# Shaping a helical minibinder against a fungal protein kinase

A histidine near the end of a target helix distinguished this site: both helices of the starting minibinder reached it, and a run of hydrophobic side chains lay alongside. The target was a non-specific serine/threonine protein kinase from *Suillus fuscotomentosus*, or possibly one domain of it.

Target sequence: MDKVPVRVDGRFRLGDILESGSYTVVYRAQNIIKDVAVAVKLEPIAHSSSVQREYNILKHLEGSVGIPCVIWFGRESMYHALVLDLLGPSLHNLFLAHNQKFSLNMVVNIGDQLLSHLEYIHSHNYVHGDIKPQNVVVGLGNLKDTAFIIDSLWSPHFEYLLGCIMSIEVEA

Starting binder: DDDDDDDERNGRAGYRLLWAFMRRLTRLDKALERRLERRMDRDSRRRLIRAWRDYRRDQDRNRREYRPALRELKRAARRLR

Modelled complex:
Amino acid sequence: MDKVPVRVDGRFRLGDILESGSYTVVYRAQNIIKDVAVAVKLEPIAHSSSVQREYNILKHLEGSVGIPCVIWFGRESMYHALVLDLLGPSLHNLFLAHNQKFSLNMVVNIGDQLLSHLEYIHSHNYVHGDIKPQNVVVGLGNLKDTAFIIDSLWSPHFEYLLGCIMSIEVEA
Amino acid sequence: DDDDDDDERNGRAGYRLLWAFMRRLTRLDKALERRLERRMDRDSRRRLIRAWRDYRRDQDRNRREYRPALRELKRAARRLR
Repeated sequence: MDKVPVRVDGRFRLGDILESGSYTVVYRAQNIIKDVAVAVKLEPIAHSSSVQREYNILKHLEGSVGIPCVIWFGRESMYHALVLDLLGPSLHNLFLAHNQKFSLNMVVNIGDQLLSHLEYIHSHNYVHGDIKPQNVVVGLGNLKDTAFIIDSLWSPHFEYLLGCIMSIEVEA
Repeated sequence: DDDDDDDERNGRAGYRLLWAFMRRLTRLDKALERRLERRMDRDSRRRLIRAWRDYRRDQDRNRREYRPALRELKRAARRLR
């Protein structure tokens, strides 16, 4: 049995599970140096490379408000670990909580942001392809009105096709 | 503007409008991907370069299709209170 590490990169102490998938688990973690919370996504190295792909995409997209910031990526024990800014609840979770009103202002604000985020993603030659309430979260604190598109459901087929095109253009 | 029941109905309506909008965005994204895939099934180098140029042009066209979807969302949302 591979045990989940207590710390990642020596500074991110893992805490509660935020989400679980088929091969990945997302933990709330504490940066023990800066004393701030982060999110850590772990994936066993033996099972897949989806966390590595997500890291590569997020690094290419970094610098936009609607895209999660990557803090660290690496190997910890038998896991790939991706450390990201901790974000707030999804739109799905907000709906289930029943204490959030999806007012005119909120709907318009989120709609505007989602379109801006997709324009940014498309300008970097990616396609998300699975925009749904579970994949849109709000930020924490000052960013509570900011929408973020999460999860790496970016089409691997599309990334491969673009790679082929870019290779052809360089040779020409 | 009556009571908590109206607020709950408006909250559900707003969420459903966003959900429908997101489904439309997903369909547009998948159509963009499929269009590139069809062009990339060509076996000539010239066709691949042309497919890339058409894809870049399609990105601009699809962006304009996304804006009408946002306008429809905003119009529908104006009925929330």

Every structure was predicted, and every effect rested on a computed assessment of the interface rather than a measurement.

Below, residues numbered up to 81 belong to the binder, and higher numbers to the target. Each step was compared with the parent, the best design so far, and its mutations were carried forward only if they improved on it.

## 1. K30S and L36S

The K30S/L36S variant was predicted to lose binding strength against the parent. Lys30 had only grazed Gly129, whereas Leu36 had rested against Phe158 and Leu162. Serine probably could not replace that hydrophobic cover, although the variant could not be placed reliably.

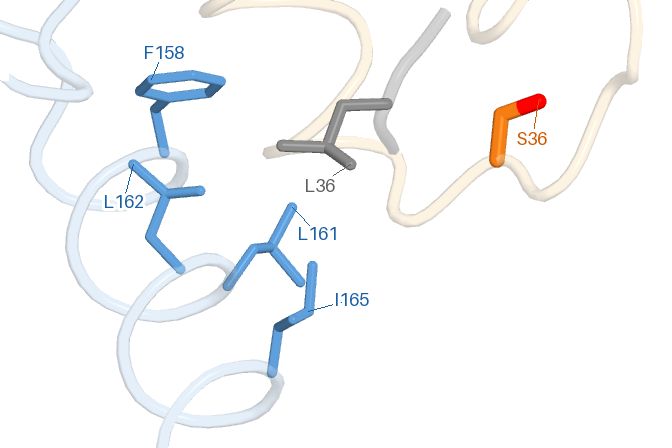
L36S on the parent's pose, with the old side chain gray, the new one orange, and target Phe158, Leu161, Leu162 and Ile165 blue. In every panel, a dashed line is a polar contact in that particular model; the text follows the consensus of the predictions, so the two can differ.

## 2. L18F and Q59E

When the binder carried L18F and Q59E, its predicted affinity fell. Phe18 reached Leu91, Leu114 and Pro133, but the binder moved and Tyr15 lost its hydrogen bond to His92. Glu59 also abandoned glutamine's bond to the His122 backbone, so either mutation could have been responsible.

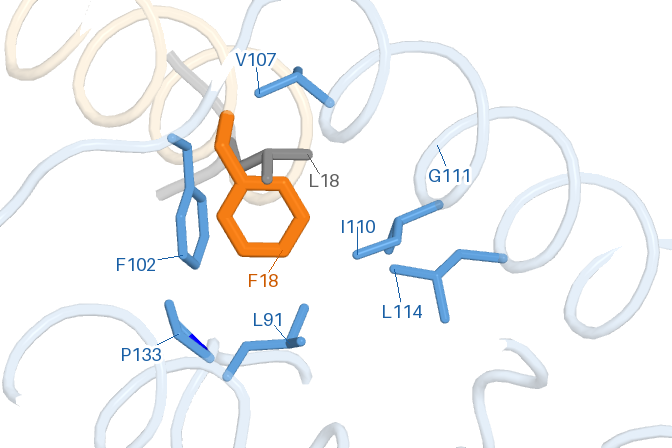
L18F among target Leu91, Phe102, Val107, Ile110, Leu114 and Pro133.

## 3. E37I and L48Q

With the parent as baseline, E37I and L48Q left computed affinity about level. Ile37 still touched His157, without glutamate's hydrogen bond, and Gln48 lay against Ile168 as leucine had. That bond therefore seemed dispensable.

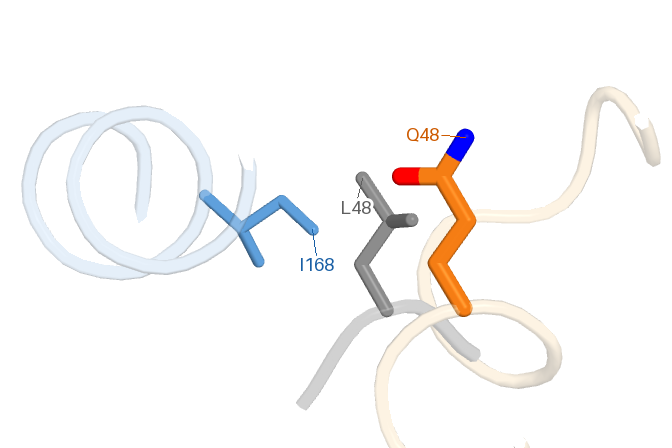
L48Q beside target Ile168.

## 4. F21H and E37S

Adding F21H and E37S was expected to weaken binding. His21 hydrogen-bonded to the Gly111 backbone but gave up phenylalanine's contact with Leu114, while Ser37 scarcely reached His157. A polar ring may have been a poor exchange beside this hydrophobic surface.

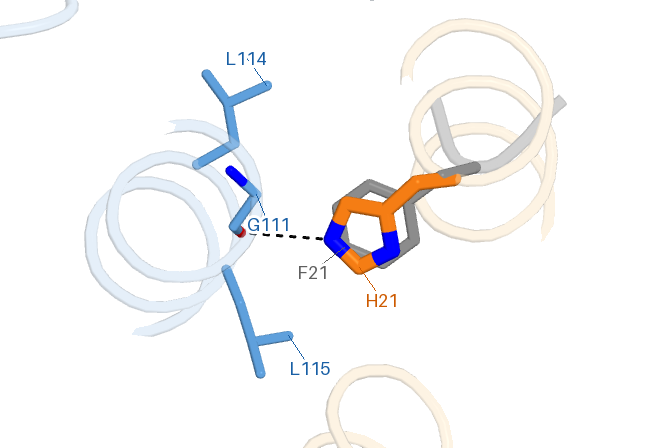
F21H near target Gly111, Leu114 and Leu115.

## 5. G11V and M40G

The G11V/M40G variant gained predicted binding strength and became the parent. Val11, early in the first helix, settled against Phe95 and Phe102, where glycine had offered almost nothing. This hydrophobic gain plausibly outweighed losing the contacts of Met40, in the connecting loop, with Leu161 and Ile165.

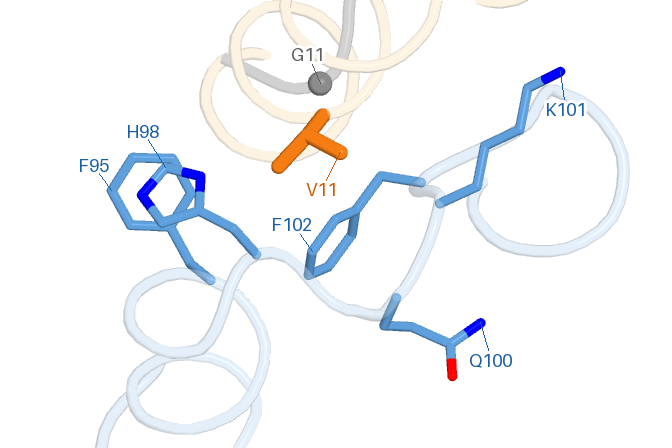
G11V near target Phe95, Lys101 and Phe102.

## 6. L17A and K74Q

With L17A and K74Q in the binder, predicted affinity fell sharply, and no dependable arrangement emerged. Lys74 had touched Val108 and formed a salt bridge with Asp112, which neutral glutamine could not reproduce. Leu17 had lacked a stable contact, though an indirect role remained possible.

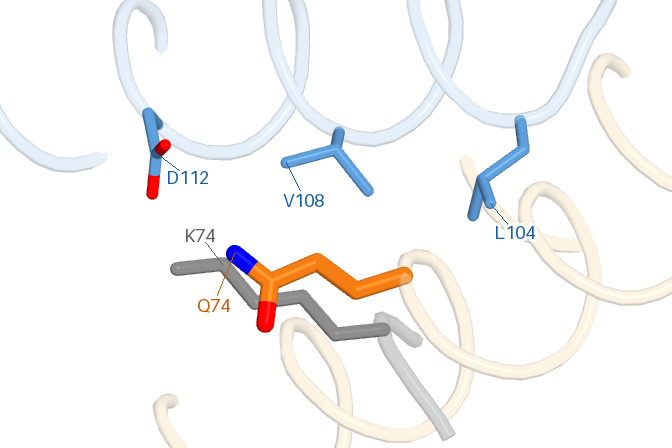
K74Q on the parent's pose, with target Leu104, Val108 and Asp112.

## 7. N10A and R45P

Relative to the parent, N10A and R45P raised computed affinity, and both were kept. Ala10 gave up asparagine's contact with Lys101, and Pro45 traded a salt bridge with Glu171 for a light touch on Cys164. These losses did not explain the gain. Repositioning of the binder, which brought Val11 onto Ser103 and Leu104, may have mattered more.

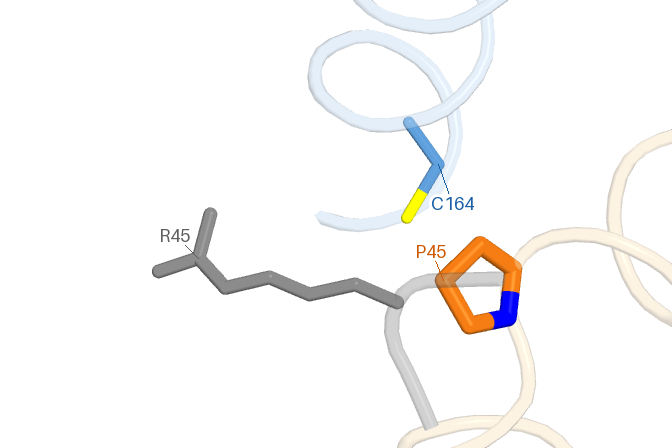
R45P near target Cys164, with the old binder laid onto the new pose.

## 8. R63Q and L73N

Adding R63Q and L73N was expected to make binding much weaker. In the second helix, Arg63 had lain across Leu115 and Glu119 and hydrogen-bonded to His122; Gln63 merely brushed Asp112 as the binder shifted. Asn73 also placed a polar amide near Leu104 and Val107, probably a poor match.

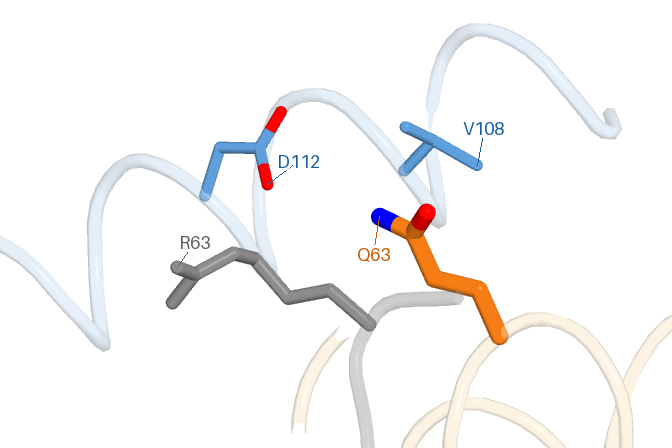
R63Q near target Val108 and Asp112, with the old binder laid onto the new pose.

## 9. E33R and R63I

The modelled interaction of the E33R/R63I variant gained strength, making it the new parent. Residue 33 moved from Ser155 to Trp154, joined there by Leu32 and Leu36. Ile63 retained contact with Leu115 and Glu119, and Arg67 gained a salt bridge to Asp112. Arginine suits aromatic faces and isoleucine suits leucine, so either mutation could have helped.

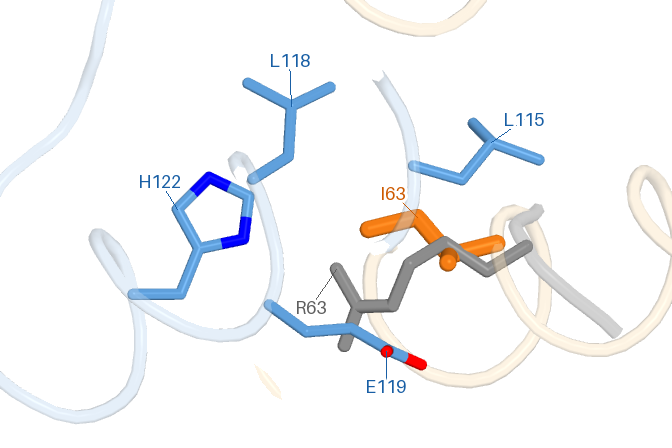
R63I beside target Leu115, Leu118, Glu119 and His122.

## 10. K30R and E37I

When the binder carried K30R and E37I, predicted affinity dropped steeply. Both positions had been marginal, and now Arg30 bonded to the Gly129 backbone and paired with Asp130, while Ile37 met Trp154. However, the binder shifted, pulling Val11 from Ser103 and Leu104, and Tyr15 from Leu91. Those contacts were apparently worth more.

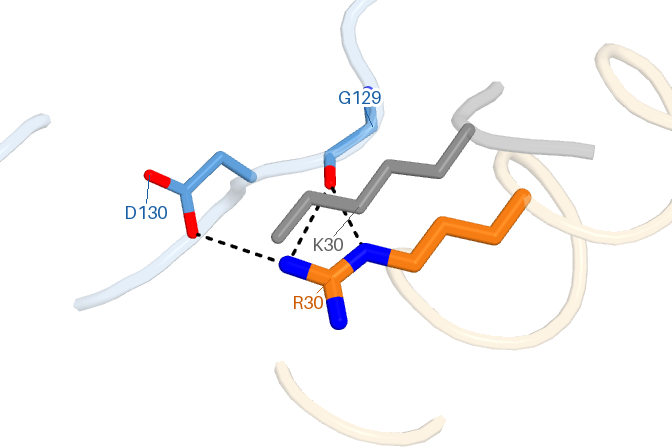
K30R beside target Gly129 and Asp130.

## 11. D29E and E37I

Against the parent, D29E and E37I greatly lowered computed affinity. The longer Glu29 added hydrogen bonds to His122 and the His128 backbone, while Ile37 found no lasting partner. The extra reach may have displaced the binder, since Val11 left Phe102, Ser103 and Leu104.

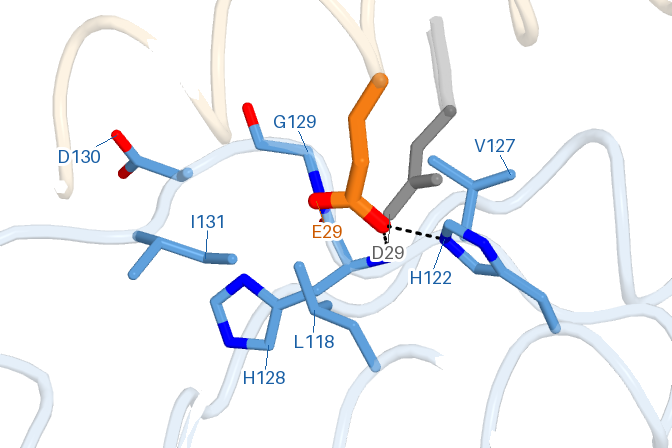
D29E near target His122 and Val127 to Ile131, with the old binder laid onto the new pose.

## 12. D29E and I63K

Introducing D29E and I63K was expected to weaken binding substantially. Glu29 again gained hydrogen bonds, but Lys63 lost isoleucine's hold on Leu115 and touched Glu119 without forming a salt bridge. The accompanying shift cost Val11 and Tyr15 contacts, a likely part of the penalty.

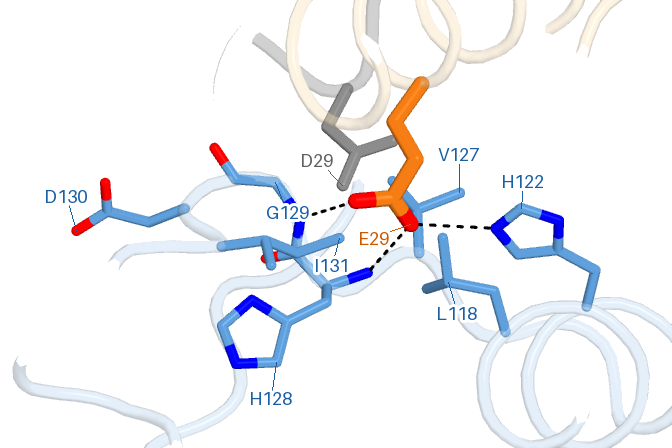
D29E beside target His122, Val127, His128 and Gly129.

## 13. G14A and I63K

The G14A/I63K variant lost predicted binding strength. Ala14 met Phe102, where glycine had skimmed Leu104 and Val107, but Lys63 held neither Leu115 nor Glu119 and the binder moved. The added methyl group seemingly could not compensate, or itself disturbed the fit.

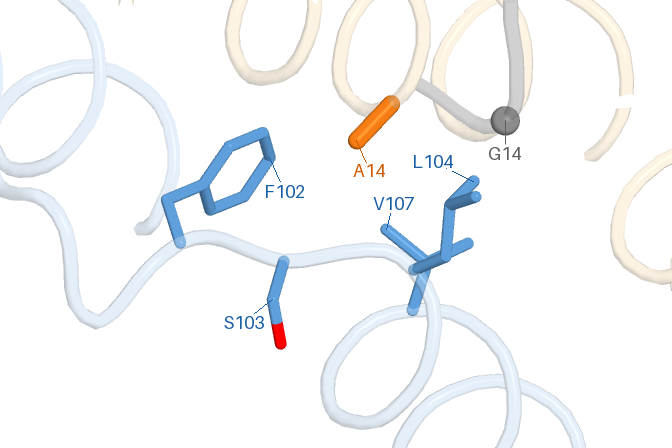
G14A near target Phe102, Ser103, Leu104 and Val107.

## 14. Y55F and I63K

With Y55F and I63K in place, predicted affinity fell. Lacking tyrosine's hydroxyl, Phe55 touched His122 without a hydrogen bond and left Val127. Lys63 again lost Leu115 in a shifted complex, so the two effects could not be separated.

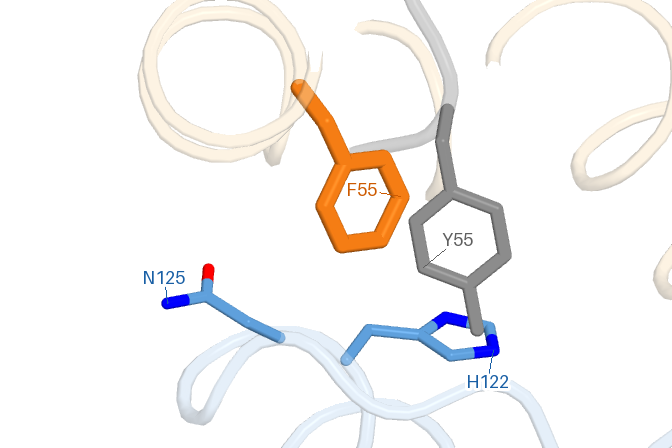
Y55F near target His122 and Asn125, with the old binder laid onto the new pose.

## 15. D29E and L48M

Compared with the parent, D29E and L48M lowered computed affinity. Glu29 kept aspartate's contacts and added Ile131, and Met48 engaged Tyr160 more fully than leucine had. Leu32 and Leu36 nevertheless came away from Trp154, which may explain the decline.

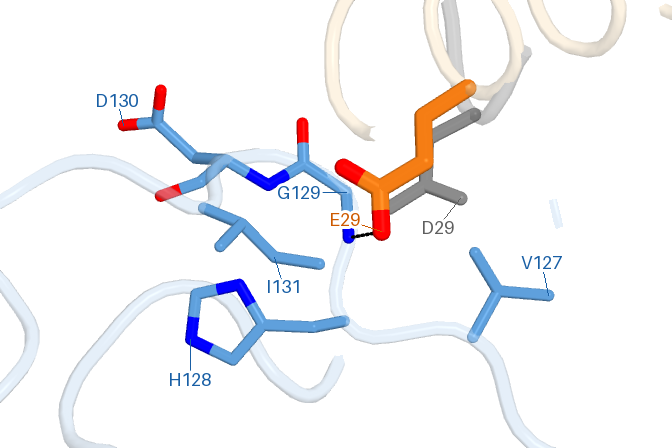
D29E against the target loop from Val127 to Ile131.

## 16. L18Y and I49F

Adding L18Y and I49F was expected to make binding far weaker. Tyr18 kept leucine's partners and bonded to the Val107 and Gly111 backbones, but Tyr15 lost Leu91 and Met22 lost Leu114, suggesting crowding. Phe49 meanwhile exchanged Cys164 and Ile168 for Val170.

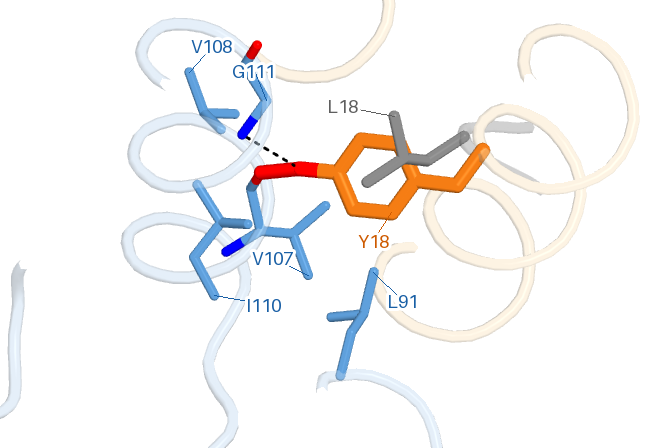
L18Y among target Leu91, Val107, Ile110 and Gly111.

## 17. L18V and Y55F

The L18V/Y55F variant lost much of the parent's predicted binding strength, and its placement was uncertain. Valine may have been too short to span Leu91, Val107 and Gly111 as leucine had, while phenylalanine could not supply the hydrogen bond to His122.

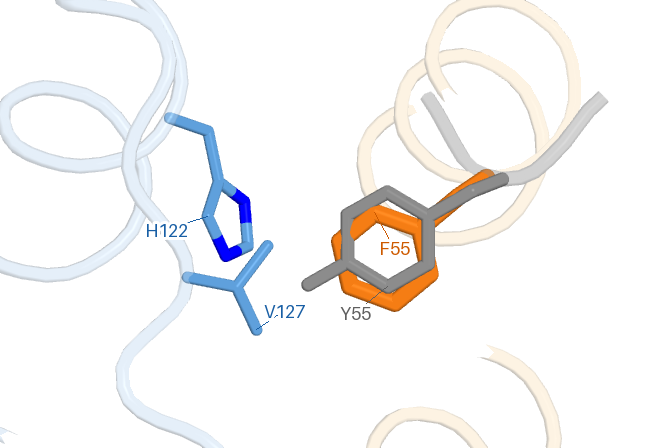
Y55F with target His122 and Val127.

## 18. I63K and R67L

When the binder carried I63K and R67L, predicted affinity declined. Leu67 stayed on Leu115 but forfeited arginine's salt bridges to Asp112 and Glu119 and its hydrogen bond to Ser116. Lys63 touched only Glu119. Reversing the hydrophobic and charged positions apparently suited this target helix less well.

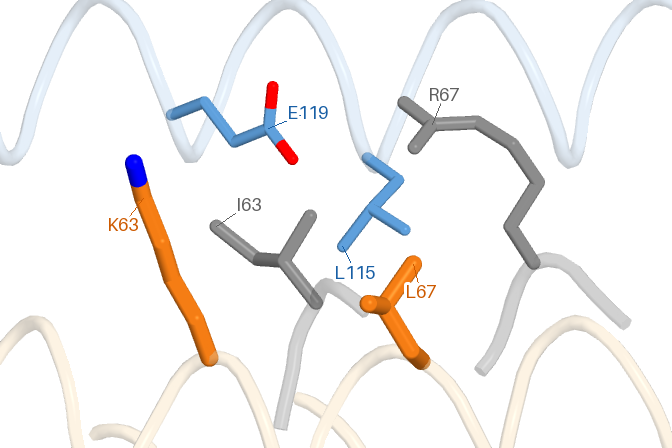
R67L and I63K near target Leu115 and Glu119, with the old binder laid onto the new pose.

## The resulting design and the target's preferences

The best design came from step 9 and carried N10A, G11V, E33R, M40G, R45P and R63I. It was predicted to bind far better than the starting binder, through a confidently modelled interface.

Final binder: DDDDDDDERAVRAGYRLLWAFMRRLTRLDKALRRRLERRGDRDSPRRLIRAWRDYRRDQDRNIREYRPALRELKRAARRLR

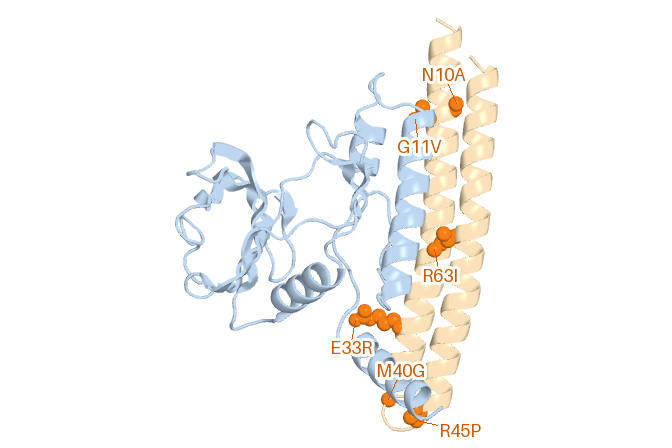
The final complex, with the target pale blue, the binder pale orange, and side chains that differ from the start as orange spheres.

Because mutations came in pairs, individual preferences remained inferences. On the binder's first helix, the predictions favored hydrophobic side chains of fitting size: Val11 against Phe102 and Leu104, Tyr15 against Leu91 and Phe95, and leucine at 18, where variants with larger or smaller residues all fared worse. Trp19 and Met22, never varied, covered Pro133. Further along, the short Asp29 suited the Gly129 loop, and Leu32, Arg33 and Leu36 gathered on Trp154.

On the second helix, the predictions favored a hydrogen-bonding Tyr55 at His122, a hydrophobic Ile63 over Leu115, and basic residues at 67, 71 and 74 along the target helix bearing Asp112 and Glu119. They disfavored variants with glutamate at 29, lysine or glutamine at 63, or polar replacements at 21, 36 and 73. Above all, they favored preserving hydrophobic packing, whose loss extra hydrogen bonds repeatedly failed to repay.